# A helical minibinder against a Ner winged helix-turn-helix protein

Target, a Ner winged helix-turn-helix DNA-binding domain-containing protein from Pseudomonadota: MKNGNTIAFSVPKDAGKRREWIKYQLKIRGLSIAELAREHSASRQAVSTALVRSNPRWEHVIAEALDTTPNTLWPERYDPETLIPIPRKMLEAAV

Starting design, an 87-residue minibinder: SEAEIKALKEKKLDELIAEIDAGAFNFEPEFREGVKAVVKEAVDYTIDEVQEMIFKKAEEIGDEEAEKYDDDIPNLVEKIEEILNIQ

Predicted structure:
């Protein structure tokens, strides 16, 4: 029997494929980026931007909608030991 | 100096505007002009303020049209951020 977060094994590593995969996972649950934005009184673009740029608030919202954690969806954006979000300036400096 | 850094940022933002005009993001004319206006003034704002200004321009053209740019908008914001972070 599988234990742990089954979605983690399915999350694409390619950023572009991952963005489309996340949108699809929301869609099959009857959700969307637009609906999440509406529920949180935010612009659709604000939530959609988290698919591309680090934004811990919107990452959390999206991850909860998918019954997973933000570090599962975007492991490169989180410290692997502490799971604290890596600040954008540090992400930009990581080459 | 701060003045030299600001001038460099302004030059880089002008180059980005030229890229937008050259079709780098393939924005429709109404959105393109609104975005260029935001980029022109970006040196005077934080990146969070800049992205909200761009999001507002996107709302003005309607969600259906703006959805076409969902990947382009964050990429543009990131380019602006890289310029504003010049030391």
């Amino acid at each position: 029997m599988k234990n742990g977060n089954t979605i983690a094994f399915s999350v694409p590593k390619d950023a572009g494929k991952r963005r489309e995969w996340i949108k699809y996972q929301l869609k099959i649950r009857g959700l969307s980026i637009a609906e999440l934005a509406r529920e949180h009184s935010a612009s659709r673009q604000a939530v959609s931007t988290a698919l591309v740029r680090s934004n811990p608030r919107w990452e959390h919202v999206i991850a909860e909608a998918l019954d997973t954690t933000p570090n599962t969806l975007w492991p490169e954006r989180y410290d692997p030991e502490t799971l604290i979000p890596i600040p954008r300036k540090m992400l930009e400096a990581a080459v | 100096s701060e003045a030299e850094i600001k001038a460099l940022k302004e030059k880089k933002l002008d180059e980005l505007i030229a890229e937008i005009d050259a079709g780098a993001f393939n924005f429709e004319p109404e959105f393109r002009e609104g975005v260029k206006a935001v980029v022109k003034e970006a040196v005077d704002y934080t990146i969070d303020e800049v992205q909200e200004m761009i999001f507002k321009k996107a709302e003005e053209i309607g969600d259906e049209e703006a959805e076409k740019y969902d990947d382009d908008i964050p990429n543009l914001v990131e380019k602006i951020e890289e310029i504003l972070n010049i030391q």

The site centred on the target's Gln45, Ala46, Thr49 and Val52, a helical patch bordered by Arg19, Arg44, Arg53 and Arg88. The binder covered it with helices 3 and 4, setting Phe55 and Pro74 against the middle and acidic side chains against the arginines. Every structure and binding outcome here comes from computation, not from experiment. Each trial was built on and compared with the parent, meaning the best design up to that point.

## The central patch and its rim

The first trial combined F55L/A66Y/I73L/E78W. The binder's Phe55 lay against target Gln45, Ala46 and Thr49, while Ala66 grazed target Arg44 and Gln45, Ile73 grazed Gln45, and Glu78 grazed Arg53. Predicted binding was far weaker, and the variant could not be placed reliably on the target. Losing the central ring or crowding the edges with aromatics may have been responsible, but the effects could not be separated.

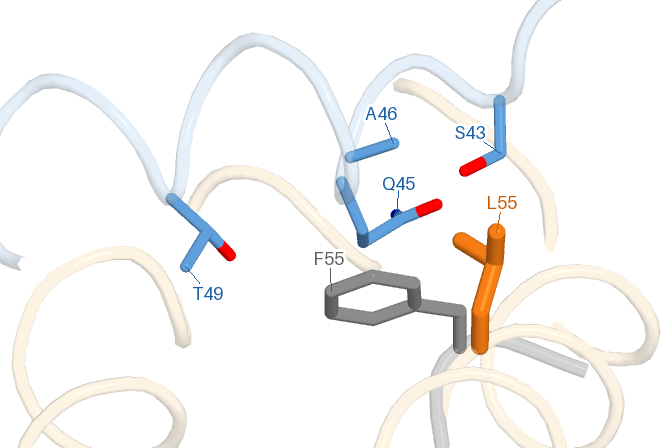
F55L laid onto the parent's pose, with the old side chain gray, the new one orange, and target Ser43, Gln45, Ala46 and Thr49 blue. Each close-up shows one of several predicted models, with close polar atoms joined by dashes; the discussion ignores those that don't recur across predictions.

E82R reversed the charge of a helix 4 residue that had no consistent contact with the target. The variant was a better predicted binder and became the parent. Arg82 only brushed the target's Glu92, so the benefit was probably electrostatic, with a positive charge replacing a negative one near an acidic residue.

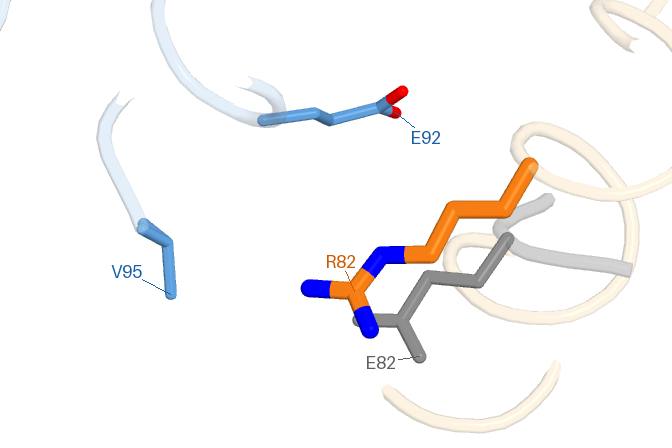
E82R beside target Glu92 and Val95.

Q51D altered a helix 3 glutamine in light contact with target Thr49, Arg53 and Asn55. The result was a large predicted loss, with no dependable model of the complex. Despite the nearby arginine, a short carboxylate may have been costly to shield from water so close to the central patch.

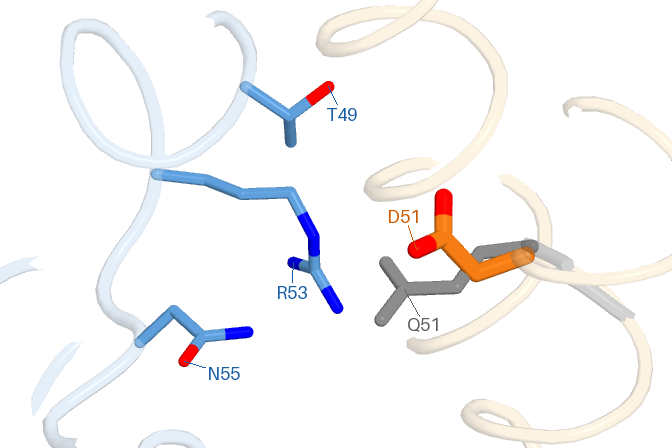
Q51D laid onto the parent's pose, near target Thr49, Arg53 and Asn55.

Next came E59D/A66S/V77L/E78D. In the parent, Glu59 rested on target Ser43 and Val77 on target Arg53; Ala66 skimmed target Arg44 and Gln45, and Glu78 skimmed target Arg53 and Glu92. The set was predicted to improve binding and was carried forward.

Asp59 and Leu77 kept their predecessors' partners, Ser66 hydrogen-bonded to target Arg44, and Asp78 formed a salt bridge with target Arg53. Elsewhere, binder Asp70 gained a hydrogen bond to target Ser48, binder Glu81 no longer sat close to the like-charged target Glu92, and binder Asp48 lost its bridge to target Arg88. Better polar pairing plausibly explained the gain, though no single change could be credited.

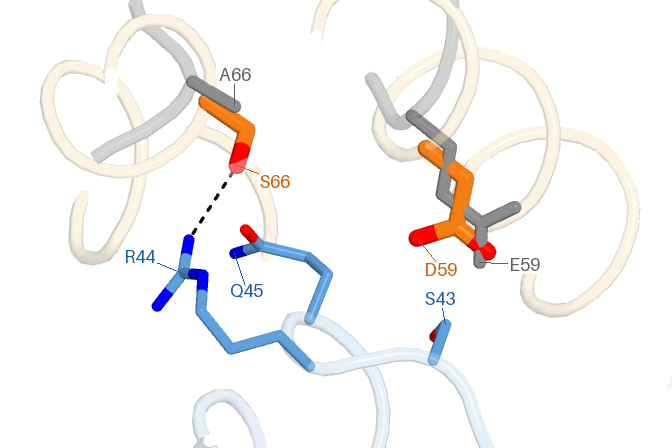
A66S and E59D with target Ser43, Arg44 and Gln45.

I47P put a proline into helix 3, where the isoleucine had just reached target Arg53 and Arg88. Predicted binding was essentially unchanged, and the parent was retained. Pro47 made no lasting contact, while binder Asp48 recovered its bridge to target Arg88. Proline often disrupts a helix, but this peripheral position apparently accommodated it.

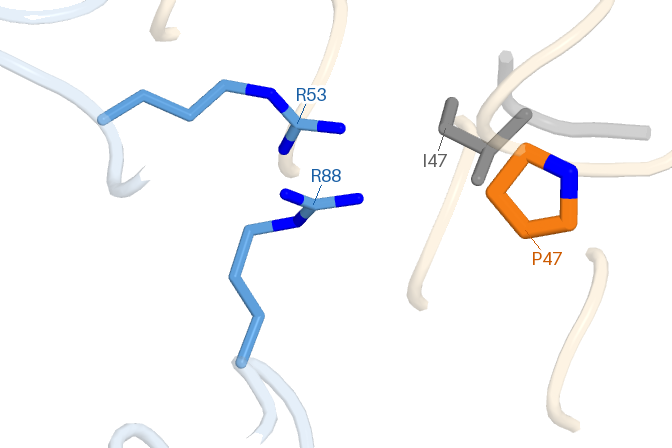
I47P near target Arg53 and Arg88.

## The Arg19 and Arg44 flank and the binder's periphery

E67D/D70Y/D71Q/N85M reworked helix 4. Binder Glu67 had leaned on target Arg44, Asp70 had bridged to that arginine and hydrogen-bonded to target Gln45 and Ser48, Asp71 had paired with target Arg19, and Asn85 had no regular partner. This variant was predicted to bind far worse.

Asp67 now bridged to target Arg44, Tyr70 lay against target Arg19, Gln71 brushed target Val52, and Met85 met target Lys89. The binder's Asp78 and Glu81 also ended up near the target's acidic Glu92. Dismantling the polar network around Asp70 was a plausible cause, although this trial did not isolate it.

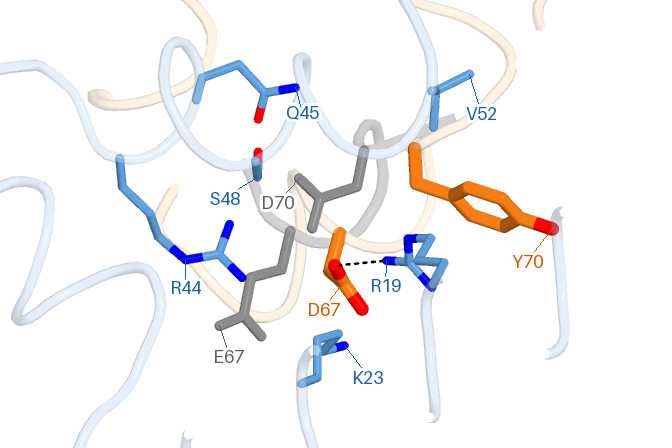
D70Y and E67D among target Arg19, Lys23, Arg44, Gln45, Ser48 and Val52.

I86W enlarged a loop residue near the binder's C terminus that had not engaged the target. There was no appreciable predicted gain or loss, and the change was not kept. The tryptophan found no partner either, so its extra surface presumably went unused.

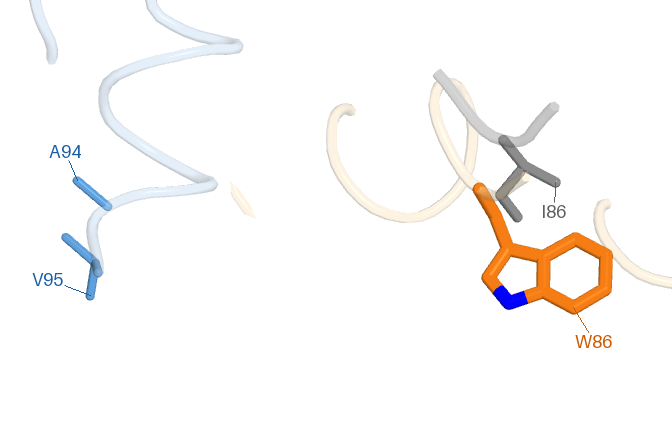
I86W with target Ala94 and Val95.

D63K reversed the charge on a helix 4 residue lying against target Arg44. It was predicted to impair binding. Lys63 still touched the arginine and binder Ser66 gained a hydrogen bond to target Gln45, but Gln45 lost its hydrogen bond with binder Asp70 and its packing with binder Ile73. Binder Asp59 also came off target Ser43. Repulsion between lysine and arginine probably unsettled the neighbourhood.

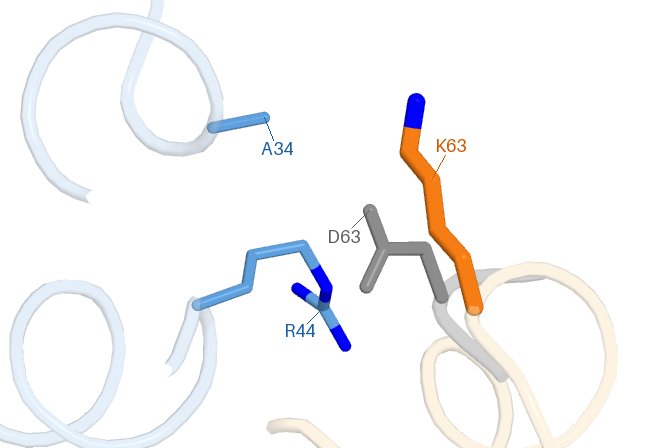
D63K beside target Ala34 and Arg44.

L8F changed a leucine in the binder's helix 1, outside the contact surface. Predicted binding stayed about level, so the parent stood. Phe8 likewise made no persistent contact with the target, which would explain the indifference.

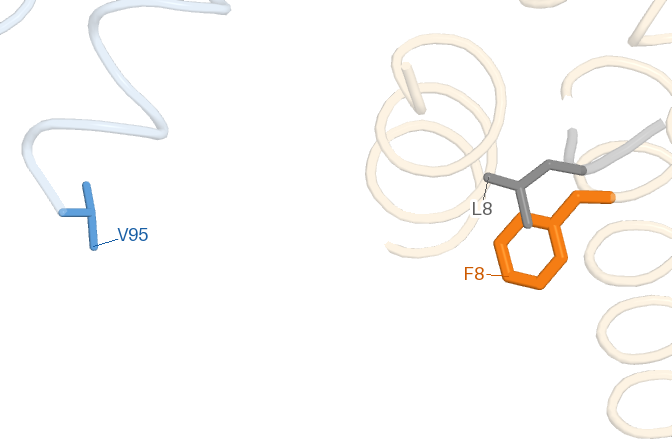
L8F, with target Val95 drawn.

I47W placed a large aromatic where the binder's isoleucine had lightly touched target Arg53 and Arg88. The variant was a poorer predicted binder. Trp47 only grazed Arg53, while binder Asp59 gained a hydrogen bond to target Ser43 and binder Asp78 a bridge to target Arg88. These contacts did not explain the loss, though the tolerance of proline here suggested that bulk was the difficulty.

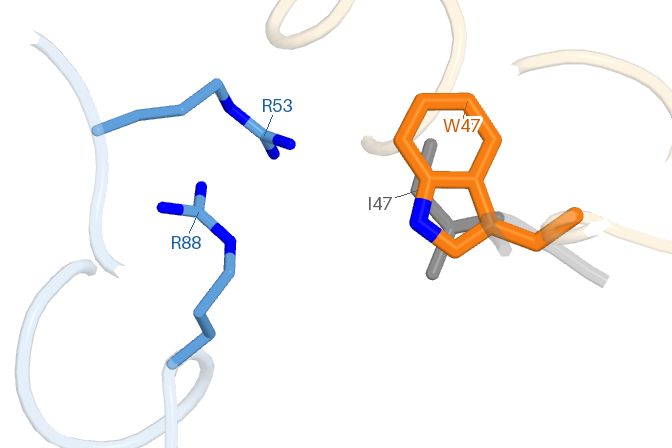
I47W near target Arg53 and Arg88.

E67D, now on its own, shortened the binder glutamate that rested on target Arg44. Predicted binding was weaker. Asp67 made a salt bridge with the arginine, but binder Asp70 lost its hydrogen bond to target Ser48. The shorter acid may have drawn Arg44 into an arrangement less suited to its other partners, and may also have contributed to the larger loss in the earlier combination.

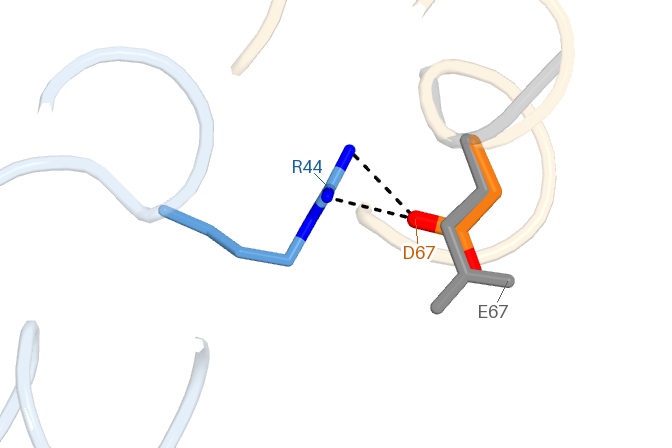
E67D beside target Arg44.

D71L exchanged the binder aspartate that formed a salt bridge with target Arg19 for a hydrophobic residue. This brought a predicted gain, and the variant became the parent. Leu71 lay against Arg19, and binder Asp59 gained a hydrogen bond to target Ser43. Arginine offers an aliphatic stem as well as a charge, and covering it may have been worth more than an exposed ion pair. The bond from binder Asp70 to target Ser48 disappeared here too, so it was evidently dispensable.

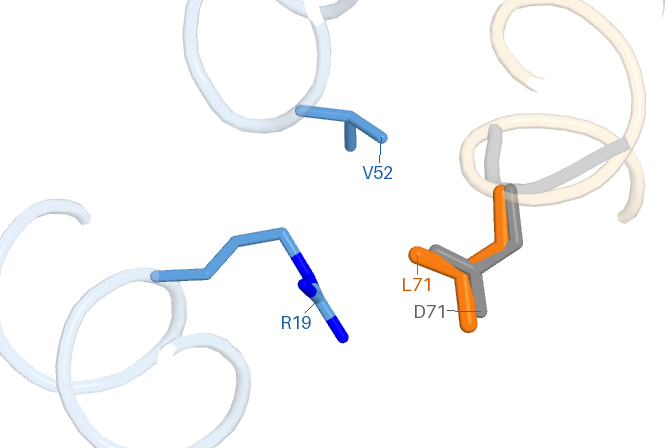
D71L with target Arg19 and Val52.

## The surface from Gln45 to Arg53 and Arg88

E81W replaced a binder glutamate that bridged to both Arg53 and Arg88 of the target and also lay along Arg88. The variant was a far poorer predicted binder, and no trustworthy pose emerged. Tryptophan can stack on arginine, but it probably could not stand in for a negative charge shared between two of them.

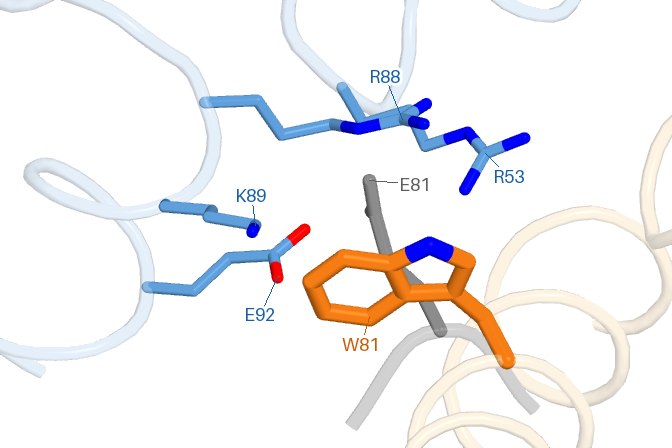
E81W laid onto the parent's pose, among target Arg53, Arg88, Lys89 and Glu92.

I73Q put a polar amide in place of the binder isoleucine seated against target Gln45. The predicted loss was large, leaving no reliable complex to inspect. Although two glutamines could in principle hydrogen-bond, the position seemed to need nonpolar packing, perhaps to support the binder's own helices as well.

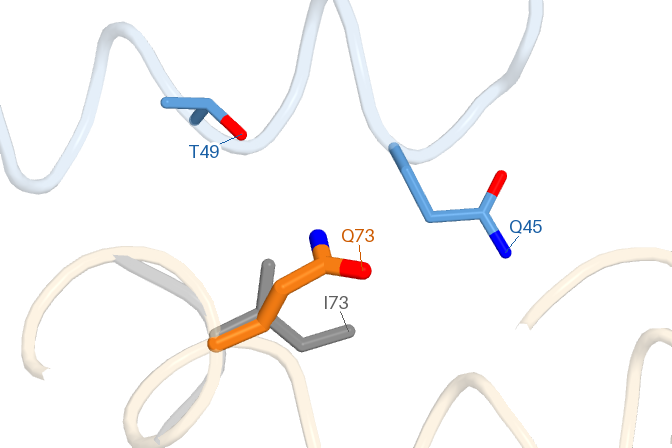
I73Q laid onto the parent's pose, beside target Gln45 and Thr49.

D78F swapped the binder aspartate paired with target Arg53 for an aromatic ring. Predicted binding was much weaker. Phe78 made no sustained contact with the target, so the salt bridge had apparently been given up for nothing, whereas Leu71 had replaced one with packing.

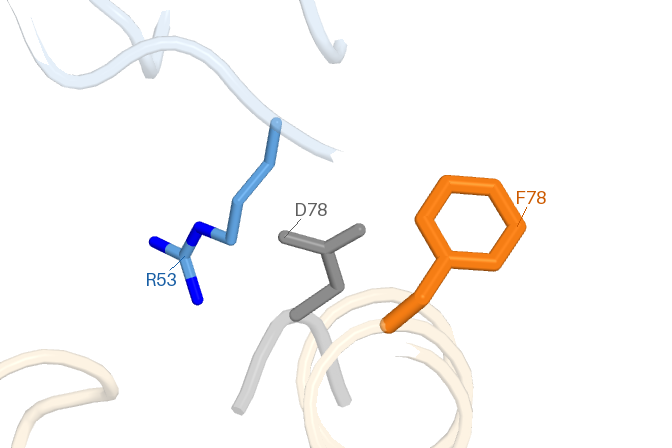
D78F near target Arg53.

P74I changed the helix 4 proline nestled against target Thr49, Val52 and Arg53. It was predicted to impair binding severely. Ile74 touched the same residues, but binder Asp59 lost its hold on target Ser43 and binder Asp70 its hydrogen bond to target Gln45. New bridges from binder Asp63 to target Arg44 and binder Glu67 to target Lys23 did not compensate. Proline's compact ring, or its effect on the helix, probably set how the whole face was seated.

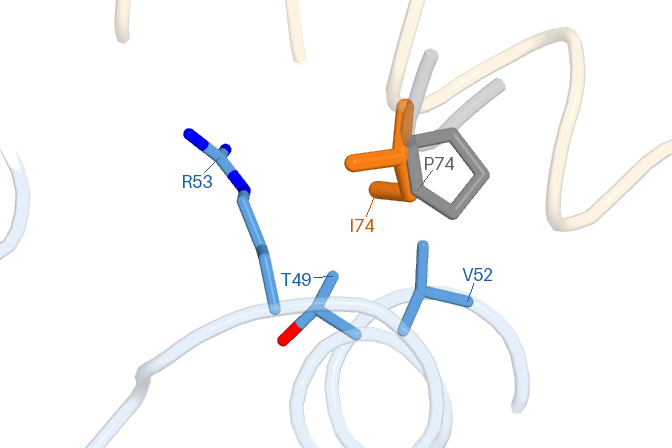
P74I against target Thr49, Val52 and Arg53.

D48E lengthened a helix 3 acid that only just reached target Arg88. Predicted binding was much the same, and the change was left behind. Glu48 bridged to Arg88, binder Asp63 bridged to target Arg44, and binder Asp70 regained its bond to target Ser48. As with I47P, an ion pair from binder position 48 seemed to add little, perhaps because water competed for it.

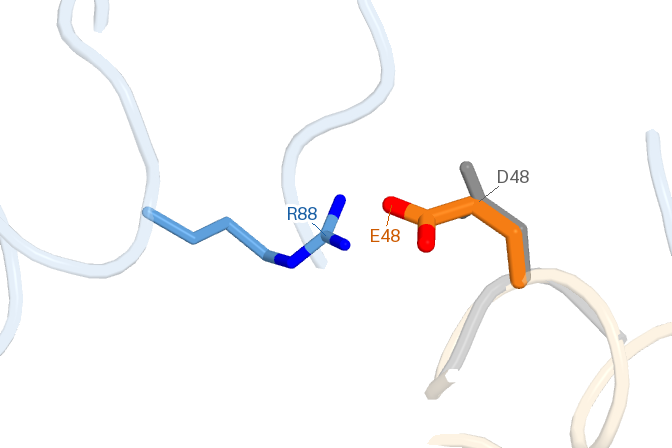
D48E beside target Arg88.

## Along the length of helix 4

D63L/L77P/E81D/R82D involved both ends of helix 4. Binder Asp63 had rested on target Arg44 and Leu77 on target Arg53, Glu81 had bridged target Arg53 and Arg88, and Arg82 by now lay against target Glu92 in a salt bridge. The variant was predicted to bind far worse and had no credible placement. A proline within the helix, a shortened acid at 81, a negative charge facing Glu92 and the loss of an acid beside Arg44 were all possible causes.

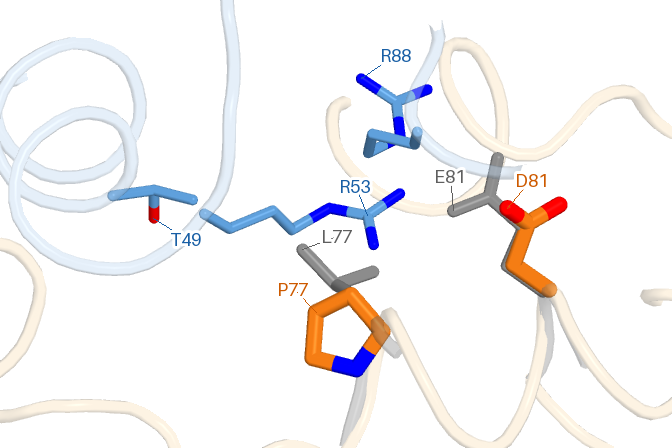
E81D and L77P laid onto the parent's pose, with target Thr49, Arg53 and Arg88.

In D48V/D63N/D70E/L71V, the outgoing Asp48 had skimmed target Arg88, Asp63 had lain on target Arg44, Asp70 had bonded to target Arg44 and Gln45, and Leu71 had covered target Arg19. Predicted binding was far weaker, and the binder adopted a different pose.

Val48 brushed target Gln45 and Arg53, and Asn63 brushed target Arg44. Glu70 lay against target Ile33 and hydrogen-bonded to the backbone of Ile33 and Ala34, while Val71 met target Arg19, Glu20 and Lys23. Even conservative changes may together have spoiled the original fit, though none could be blamed individually.

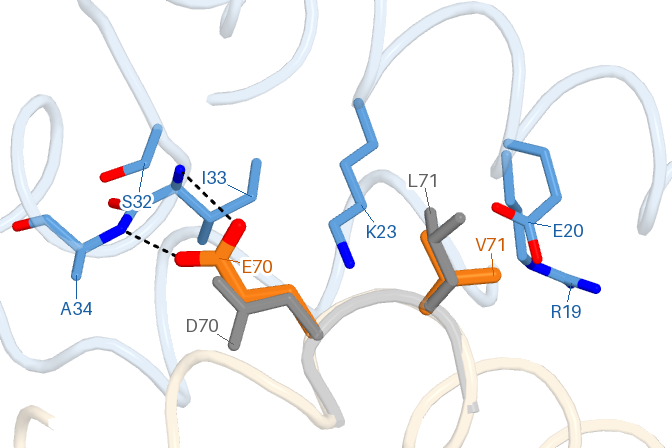
D70E and L71V, with the parent laid onto the new pose, near target Arg19, Glu20, Lys23, Ile33 and Ala34.

## The whole interface

The best design was the parent established by D71L, carrying E59D/A66S/D71L/V77L/E78D/E82R relative to the start. It was a far better predicted binder than the starting design, and its interface was modelled with confidence.

Its sequence: SEAEIKALKEKKLDELIAEIDAGAFNFEPEFREGVKAVVKEAVDYTIDEVQEMIFKKADEIGDEESEKYDLDIPNLLDKIERILNIQ

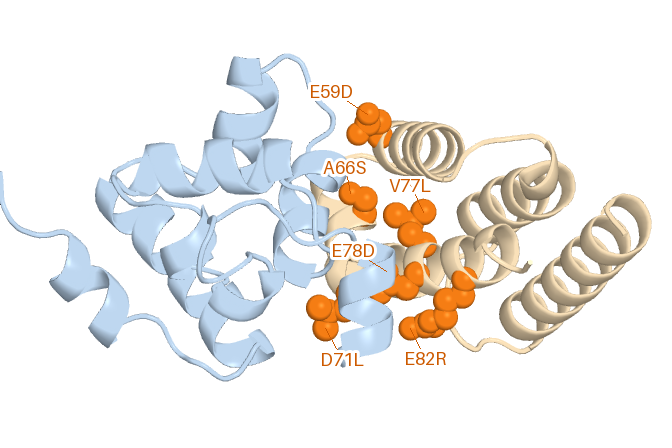
The final complex, with the target pale blue, the binder pale orange, and side chains that differ from the start as orange spheres.

The predictions favored a closely fitted nonpolar centre: binder Phe55 over target Gln45, Ala46 and Thr49, Ala58 and Ile73 on target Gln45, Pro74 against target Thr49, Val52 and Arg53, and Leu77 along Arg53. Single changes supported Ile73 and Pro74 most directly.

Around that centre they favored acids facing the target's arginines, above all Asp78 at Arg53 and Glu81 between Arg53 and Arg88. Target Arg44 was best served by binder Asp63, Ser66 and Asp70, with glutamate preferred to aspartate at 67, although positions 66 and 70 were never varied alone. Binder Asp59 supplied a hydrogen bond to target Ser43. At target Arg19 a leucine in position 71 did better than an acid, and target Glu92 was better faced by arginine than by glutamate at 82.

On the binder, the predictions argued against aromatics in place of the acids at 78 and 81, glutamine at 73, isoleucine at 74, aspartate at 51, lysine at 63 and tryptophan at 47. Larger side chains away from the interface brought no predicted benefit, and an extra salt bridge was no assurance of one.